# Minibinder design against RaiA

The target was the bacterial ribosome-associated translation inhibitor RaiA.

Target sequence: MNITLSYKDVEHREPVEREIARHKTKLSRLLKRYAPDLVQVHGAFEKHPRRAQYEFSLNLSLPTGTLHANAQGPDLRTSVKEAFAELVRQLHKHQGKLRREHEWKRKRSRRAAGD

Starting binder sequence: DYEVRRAVYKKLLEIVKKEKGVKSYELYEPDKSKSASGKDFYLAWAAIYLKSGKTKNYLFLYYKGEVQLVFEFEN

A model of the two together, with the target as the first chain:
């Protein structure tokens, strides 16, 4: 799994990267069935200039689809933690969608074949 | 994409051979796609229908000549 990062209005990137690393291992375990070089994560971190507000976005590209998560918080750790938590929720929702879409296609195919 | 169908079908048959009570099975046509980094891969769904009335569903990934089971569920 490869993670790329972009930053807006961030003076020191190392704390952001350190916090992201804490969550990367857990996400990698959830995605271990995919070939690692087919899994792309892009993170975008922004410190809002006139608000006590940090924003972190994640885009996850999988062979099965693309997922997006976004969170805002009063500090770096909160925004990153909540964005990763939202991404995990989206991953579970995505798996449910894959199941339902296959079930619909399977039923349609069997009805067309007279089975 | 004969090589892809053959590789995925071979993987499906390995699973079918180990499964008890198989009534029938299906392999759906592999769909070719491209990753965010531009790498080609295929996804293929399959279903194994059991005499019990249950269905086992599999999603296979074909990439760089290898077939991997990436998602499965039963209903």
């Amino acid at each position: 799994m490869n993670i790329t990062l972009s930053y807006k209005d961030v003076e020191h990137r190392e704390p952001v990267e350190r916090e992201i690393a804490r969550h990367k291992t857990k996400l990698s375990r959830l995605l271990k069935r995919y070939a690692p070089d087919l899994v792309q994560v892009h993170g975008a971190f922004e410190k809002h200039p006139r608000r006590a507000q940090y924003e972190f976005s994640l885009n996850l590209s999988l062979p099965t689809g693309t997922l997006h998560a976004n969170a805002q918080g009063p500090d770096l750790r909160t925004s990153v933690k909540e964005a990763f938590a939202e991404l995990v929720r989206q991953l579970h929702k995505h798996q449910g969608k894959l199941r339902r879409e296959h079930e619909w296609k399977r039923k349609r195919s069997r009805r067309a074949a007279g089975d | 994409d004969y090589e892809v169908r053959r590789a995925v079908y071979k993987k499906l048959l390995e699973i079918v051979k180990k499964e008890k009570g198989v009534k029938s099975y299906e392999l759906y046509e592999p769909d070719k796609s491209k990753s965010a980094s531009g790498k080609d891969f295929y996804l293929a769904w399959a279903a194994i229908y059991l005499k019990s009335g249950k269905t086992k569903n599999y999603l296979f990934l074909y990439y760089k000549g290898e077939v991997q089971l990436v998602f499965e569920f039963e209903n």

Every structure and binding outcome described here came from computation, not from experiment.

Mutant 1. A36L was assessed, and the binder was predicted to perform like the template (the best design so far, here the starting one). The binder's loop residue A36 only grazed target Q40 and S61. Leucine reached far enough to rest against S61, and binder K39 gained contact with target L38, but the added packing brought no clear benefit.

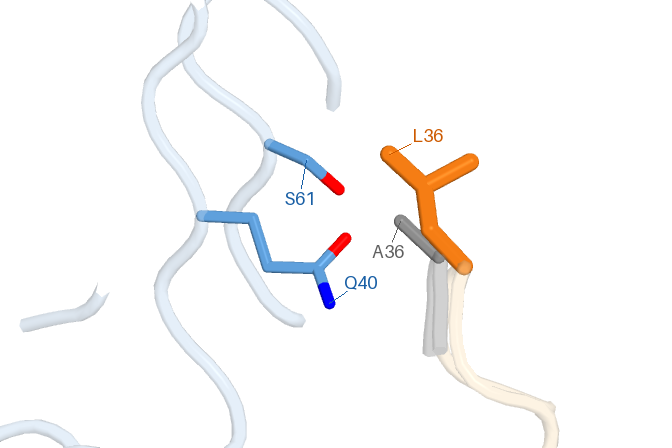
A36L near target Q40 and S61, with the old side chain in gray, the new one in orange and target residues in blue. Each close-up shows one of several predicted models, with close polar atoms joined by dashes; the text counts only contacts that most of the models share.

Mutant 2. For N57F with F71L, the prediction was a looser binder than the template. On strand 4, phenylalanine lay against target H102 and R106 but could not form the hydrogen bonds that asparagine had made to them. On strand 5, leucine kept target Q95 and L98 but lost R99. Binder N75 gained a hydrogen bond to that arginine, while other contacts disappeared, including the salt bridge from binder E72 to target R33. Either replacement could have been responsible.

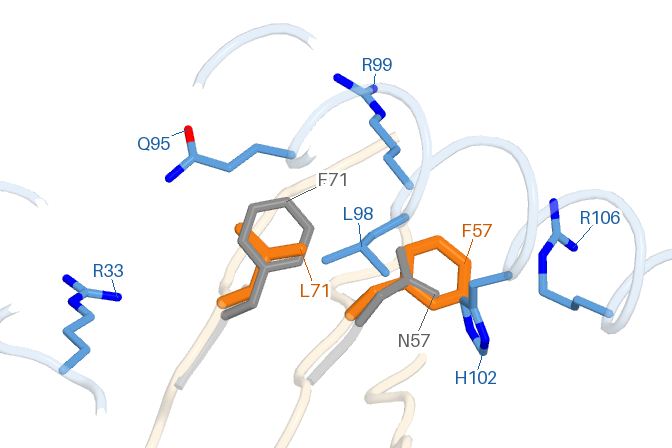
F71L and N57F with target R33, Q95, L98, R99, H102 and R106.

Mutant 3. With K64R and F73L, computed binding was greatly weakened. Arginine preserved the salt bridge from the binder's loop to target D37. On strand 5, F73 had spanned target R99, H102 and E103, whereas leucine reached only R99. Binder E26 also lost its salt bridge to target R110, and binder Y49 its packing against target R106 and R110. Removal of the aromatic ring seemed the likelier cause, although it was not tested alone.

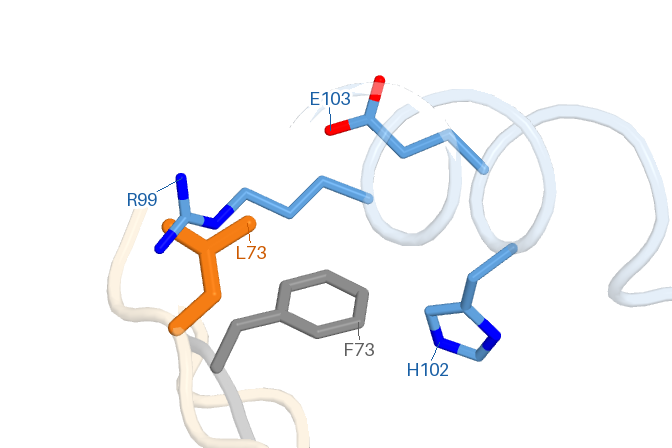
F73L with target R99, H102 and E103.

Mutant 4. F71G was assessed, and the binder was predicted to underperform the template. The ring had covered target Q95, L98 and R99, while glycine scarcely reached Q95. Binder Y49 and T55 lost packing as well, and new contacts, including a salt bridge from binder D31 to target K105, did not compensate. Glycine probably left a gap against the target's helix and may have made strand 5 more flexible.

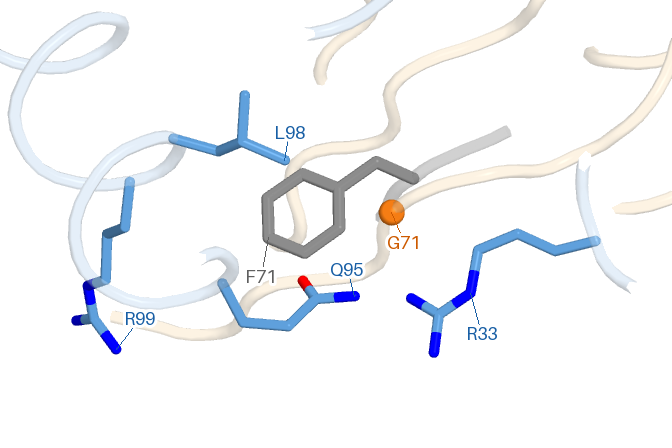
F71G with target R33, Q95, L98 and R99.

Mutant 5. For T55A with Q68E, the prediction was a binder on par with the template. On strand 4, alanine kept only a trace of threonine's contact with target R106. On strand 5, Q68 had brushed target R33, Y34 and A35, and glutamate brushed just R33, without forming a salt bridge. Neither position appeared to contribute much.

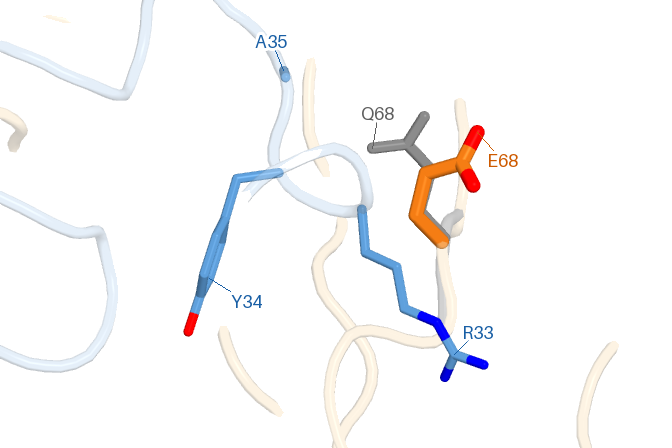
Q68E with target R33, Y34 and A35.

Mutant 6. With T55N and V70I, computed binding was essentially unchanged. Asparagine sat against target R106 as threonine had. On strand 5, the larger isoleucine kept valine's contact with target Y34 and extended it to R33, so the extra bulk seemed tolerated but of little use.

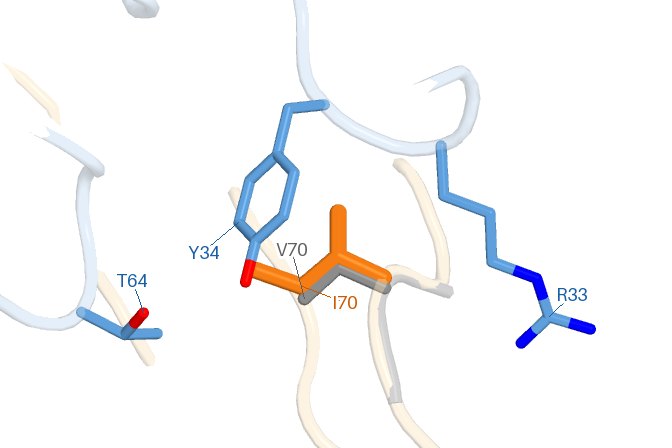
V70I with target R33, Y34 and T64.

Mutant 7. T55N and K64N were assessed together, and the binder was predicted to perform like the template. This time binder N55 hardly met target R106, and N64 gave up the lysine's salt bridge to target D37. That bridge seemed dispensable, perhaps because water competes well for charges on a loop.

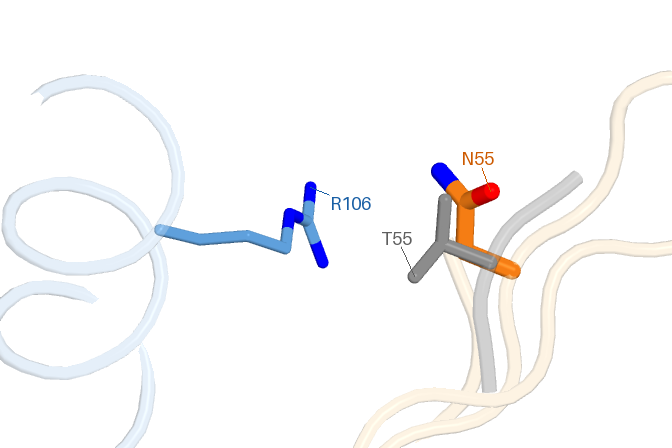
T55N with target R106.

Mutant 8. For L69Q with V70A, the prediction was a far looser binder than the template. On strand 5, L69 had only skimmed target R33, whereas glutamine hydrogen-bonded to its backbone and lay against R33 and Y34. Alanine made a backbone hydrogen bond to target R33 but gave up valine's packing against Y34. Binder F71 lost target L98, and binder E72 lost its salt bridge to target R33. The new hydrogen bonds apparently could not offset the loss of hydrophobic side chains and neighboring contacts.

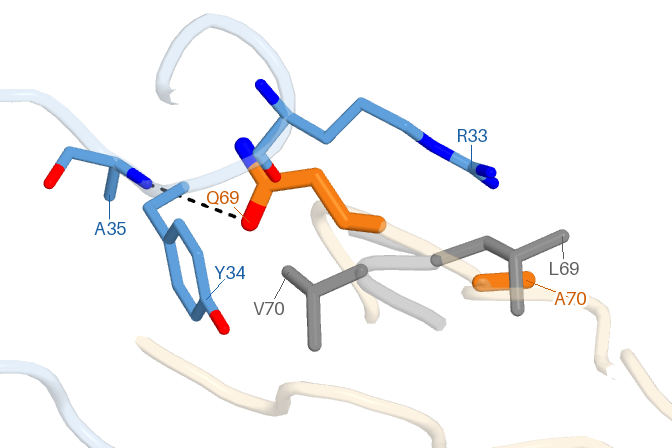
L69Q and V70A with target R33, Y34 and A35.

Mutant 9. With E72D, computed binding improved, and this mutant became the template. Both glutamate and aspartate formed a salt bridge from strand 5 to target R33, so the contacts alone did not explain the gain. The shorter side chain may have held the charge in a better position or had less flexibility to lose.

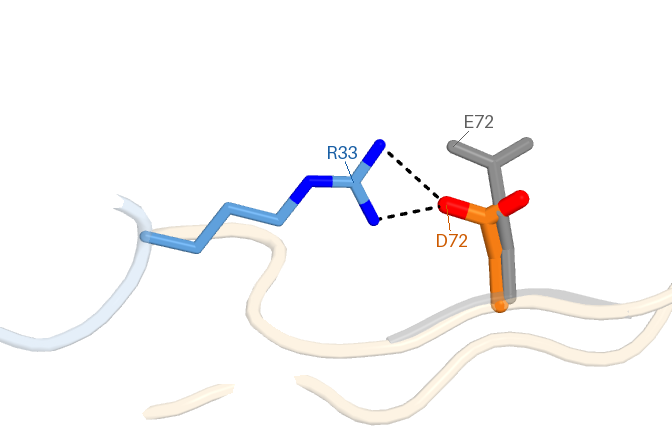
E72D with target R33.

Mutant 10. Y2K was assessed, and the binder was predicted to outperform the template. Neither residue at this site in helix 1 made lasting contact with the target. Any benefit was presumably indirect, perhaps through the binder's charge or fold. Y2K was carried forward alongside E72D.

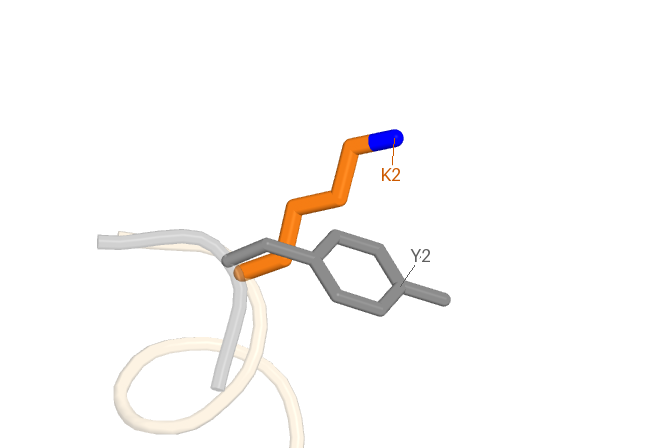
Y2K on the binder, with no target residue near enough to draw.

Mutant 11. For A36S, the prediction was a binder on par with the template. Serine, like alanine, made only glancing contact with target Q40 and S61. Together with A36L, this suggested that the loop position was fairly indifferent to size and polarity.

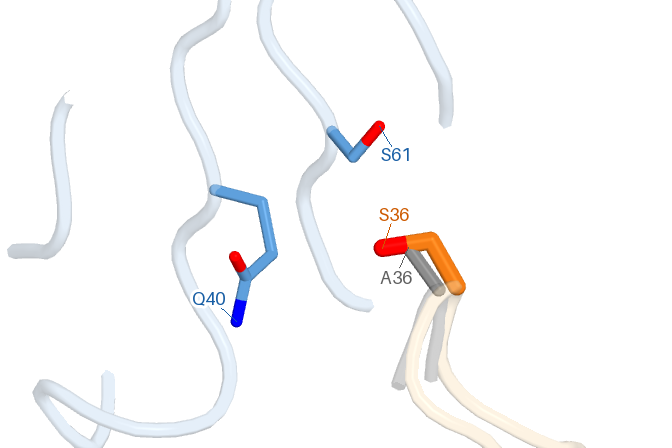
A36S with target Q40 and S61.

Mutant 12. With F41R, computed binding was greatly weakened. On strand 3, F41 had nestled against target L38 and P63, while arginine only grazed L62 and P63. Binder Y63 also lost its packing against target A35 and D37 and its hydrogen bond to D37. A charged side chain probably suited this hydrophobic patch poorly and unsettled the adjoining contacts.

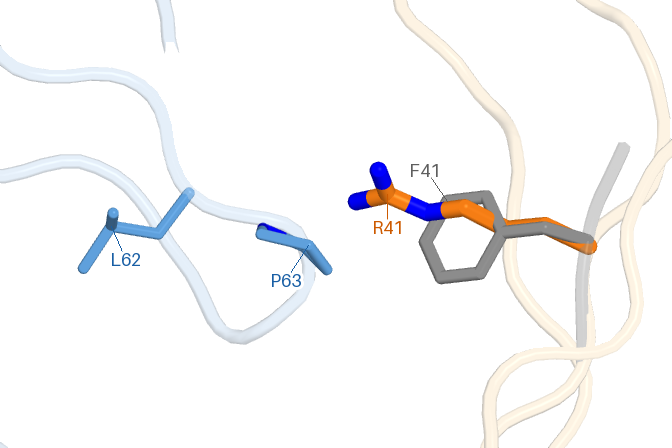
F41R with target L62 and P63, the old binder overlaid on the new pose.

Mutant 13. T55W and K64N were assessed together, and the binder was predicted to underperform the template. Tryptophan kept threonine's contact with target R106, and N64 again lacked the salt bridge to target D37. Binder N57 and N75 lost their hydrogen bonds to R106, although binder Y49 gained hydrogen bonds to target R106 and R110. Because K64N had been tolerated with T55N on an earlier template, crowding by tryptophan around R106 was the more plausible cause.

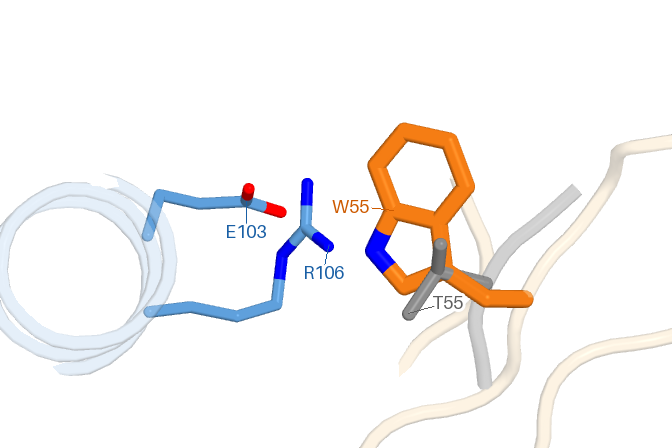
T55W with target E103 and R106.

Mutant 14. For A46L with N75S, the prediction was a looser binder than the template. On strand 3, leucine had no more than alanine's marginal contact with target H102. At the end of strand 5, serine kept the hydrogen bond to target R106 but lost the one to E103. The cost could have come from that lost bond, from fitting leucine into the binder's fold, or from both.

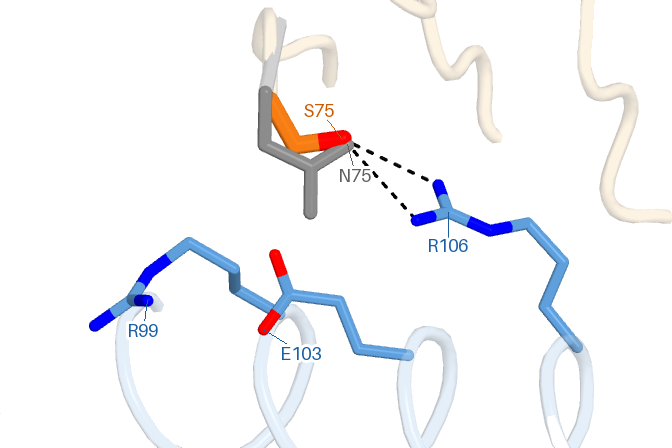
N75S with target R99, E103 and R106.

Mutant 15. With Y63Q and F71M, computed binding was weakened. On strand 4, Y63 had lain across target A35, D37 and L38 and hydrogen-bonded to D37, whereas glutamine retained only L38. Methionine met target Q95 and L98, just as F71 did in this template. The contacts therefore pointed to the missing tyrosine as the likelier cause.

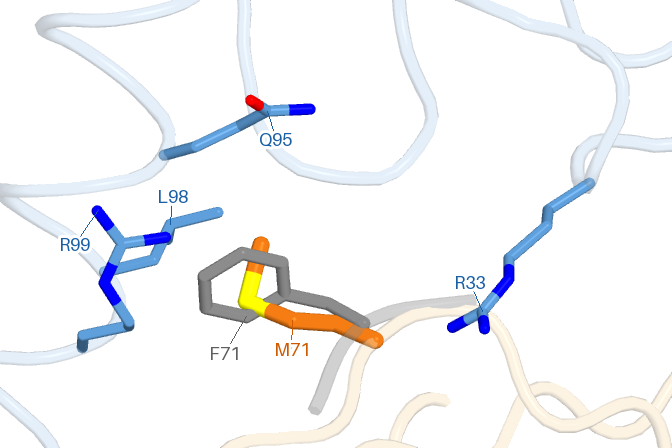
F71M with target R33, Q95, L98 and R99.

Mutant 16. I48E and F71M were assessed together, and the binder was predicted to outperform the template. Position 48, on strand 3, had no persistent target contact before or after, and methionine again matched phenylalanine's contacts with target Q95 and L98. The contacts did not account for the gain, and neither replacement could be credited alone. Both were carried into the new template.

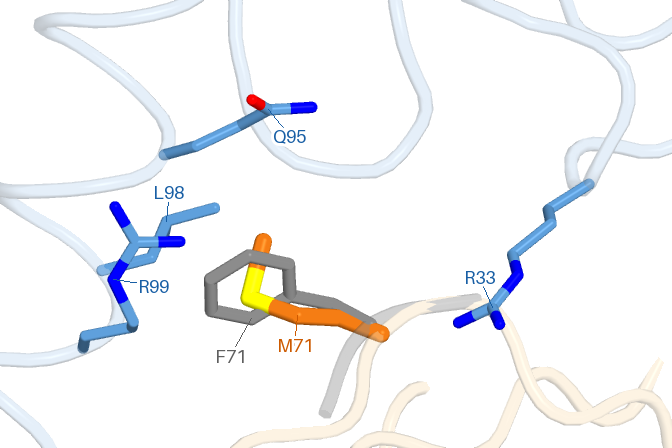
F71M with target R33, Q95, L98 and R99.

Mutant 17. For Y28R, the prediction was a binder on par with the template. The loop tyrosine had leaned on target H102 and R106, and arginine lay against target K105 instead. Either the exchange was about even or this position mattered little.

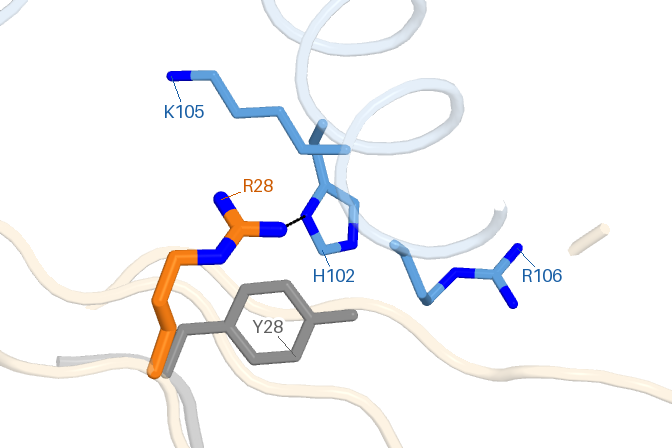
Y28R with target H102, K105 and R106.

Mutant 18. With A46G, computed binding was weakened. Both residues barely reached target H102, so the contacts offered no explanation. Glycine is generally a poor strand former and may have destabilized strand 3 next to binder W45.

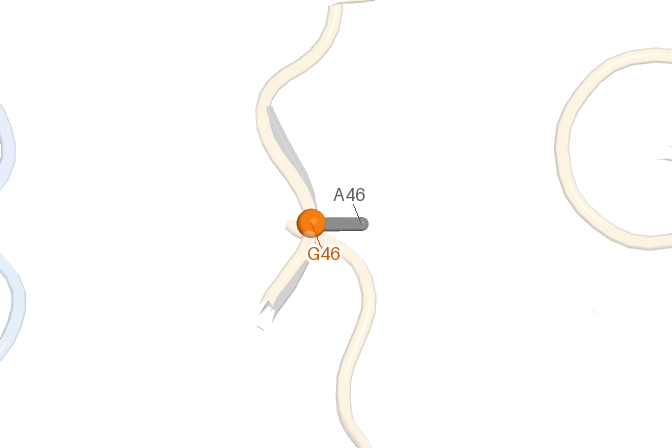
A46G on the binder, with no target residue near enough to draw.

The best design overall was mutant 16, which carried Y2K, I48E, F71M and E72D. It was predicted to bind far better than the starting design, and its interface was modelled with confidence.

Final binder sequence: DKEVRRAVYKKLLEIVKKEKGVKSYELYEPDKSKSASGKDFYLAWAAEYLKSGKTKNYLFLYYKGEVQLVMDFEN

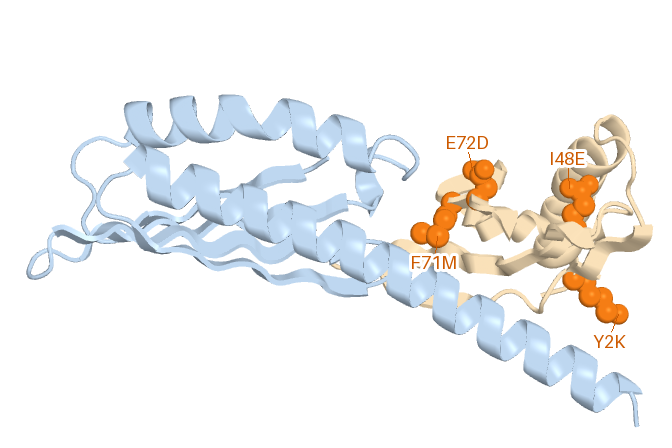
The final complex, with the target in pale blue, the binder in pale orange and the side chains that differ from the start as orange spheres.

Against RaiA, the predictions favored a sheet presenting aromatic and other hydrophobic side chains. The clearest case was binder F41 against target L38 and P63. Paired replacements also supported keeping binder Y63 over target A35, D37 and L38, and binder F73 over target R99, H102 and E103. Binder position 71 was well served by methionine or phenylalanine against target Q95 and L98. Binder L43, W45, Y49 and L61 supplied further packing but were never varied.

Among polar contacts, the predictions favored aspartate over glutamate at binder position 72, opposite target R33. Less certainly, they favored hydrogen-bonding asparagines at binder position 57, facing target H102 and R106, and position 75, facing target E103. Away from the interface, they favored lysine at binder position 2, and glutamate at 48 when paired with M71. Binder positions 28, 36, 64 and 68 tolerated change. The predictions argued against arginine at binder position 41, glycine at 46 or 71, the L69Q and V70A pair, and probably tryptophan at 55.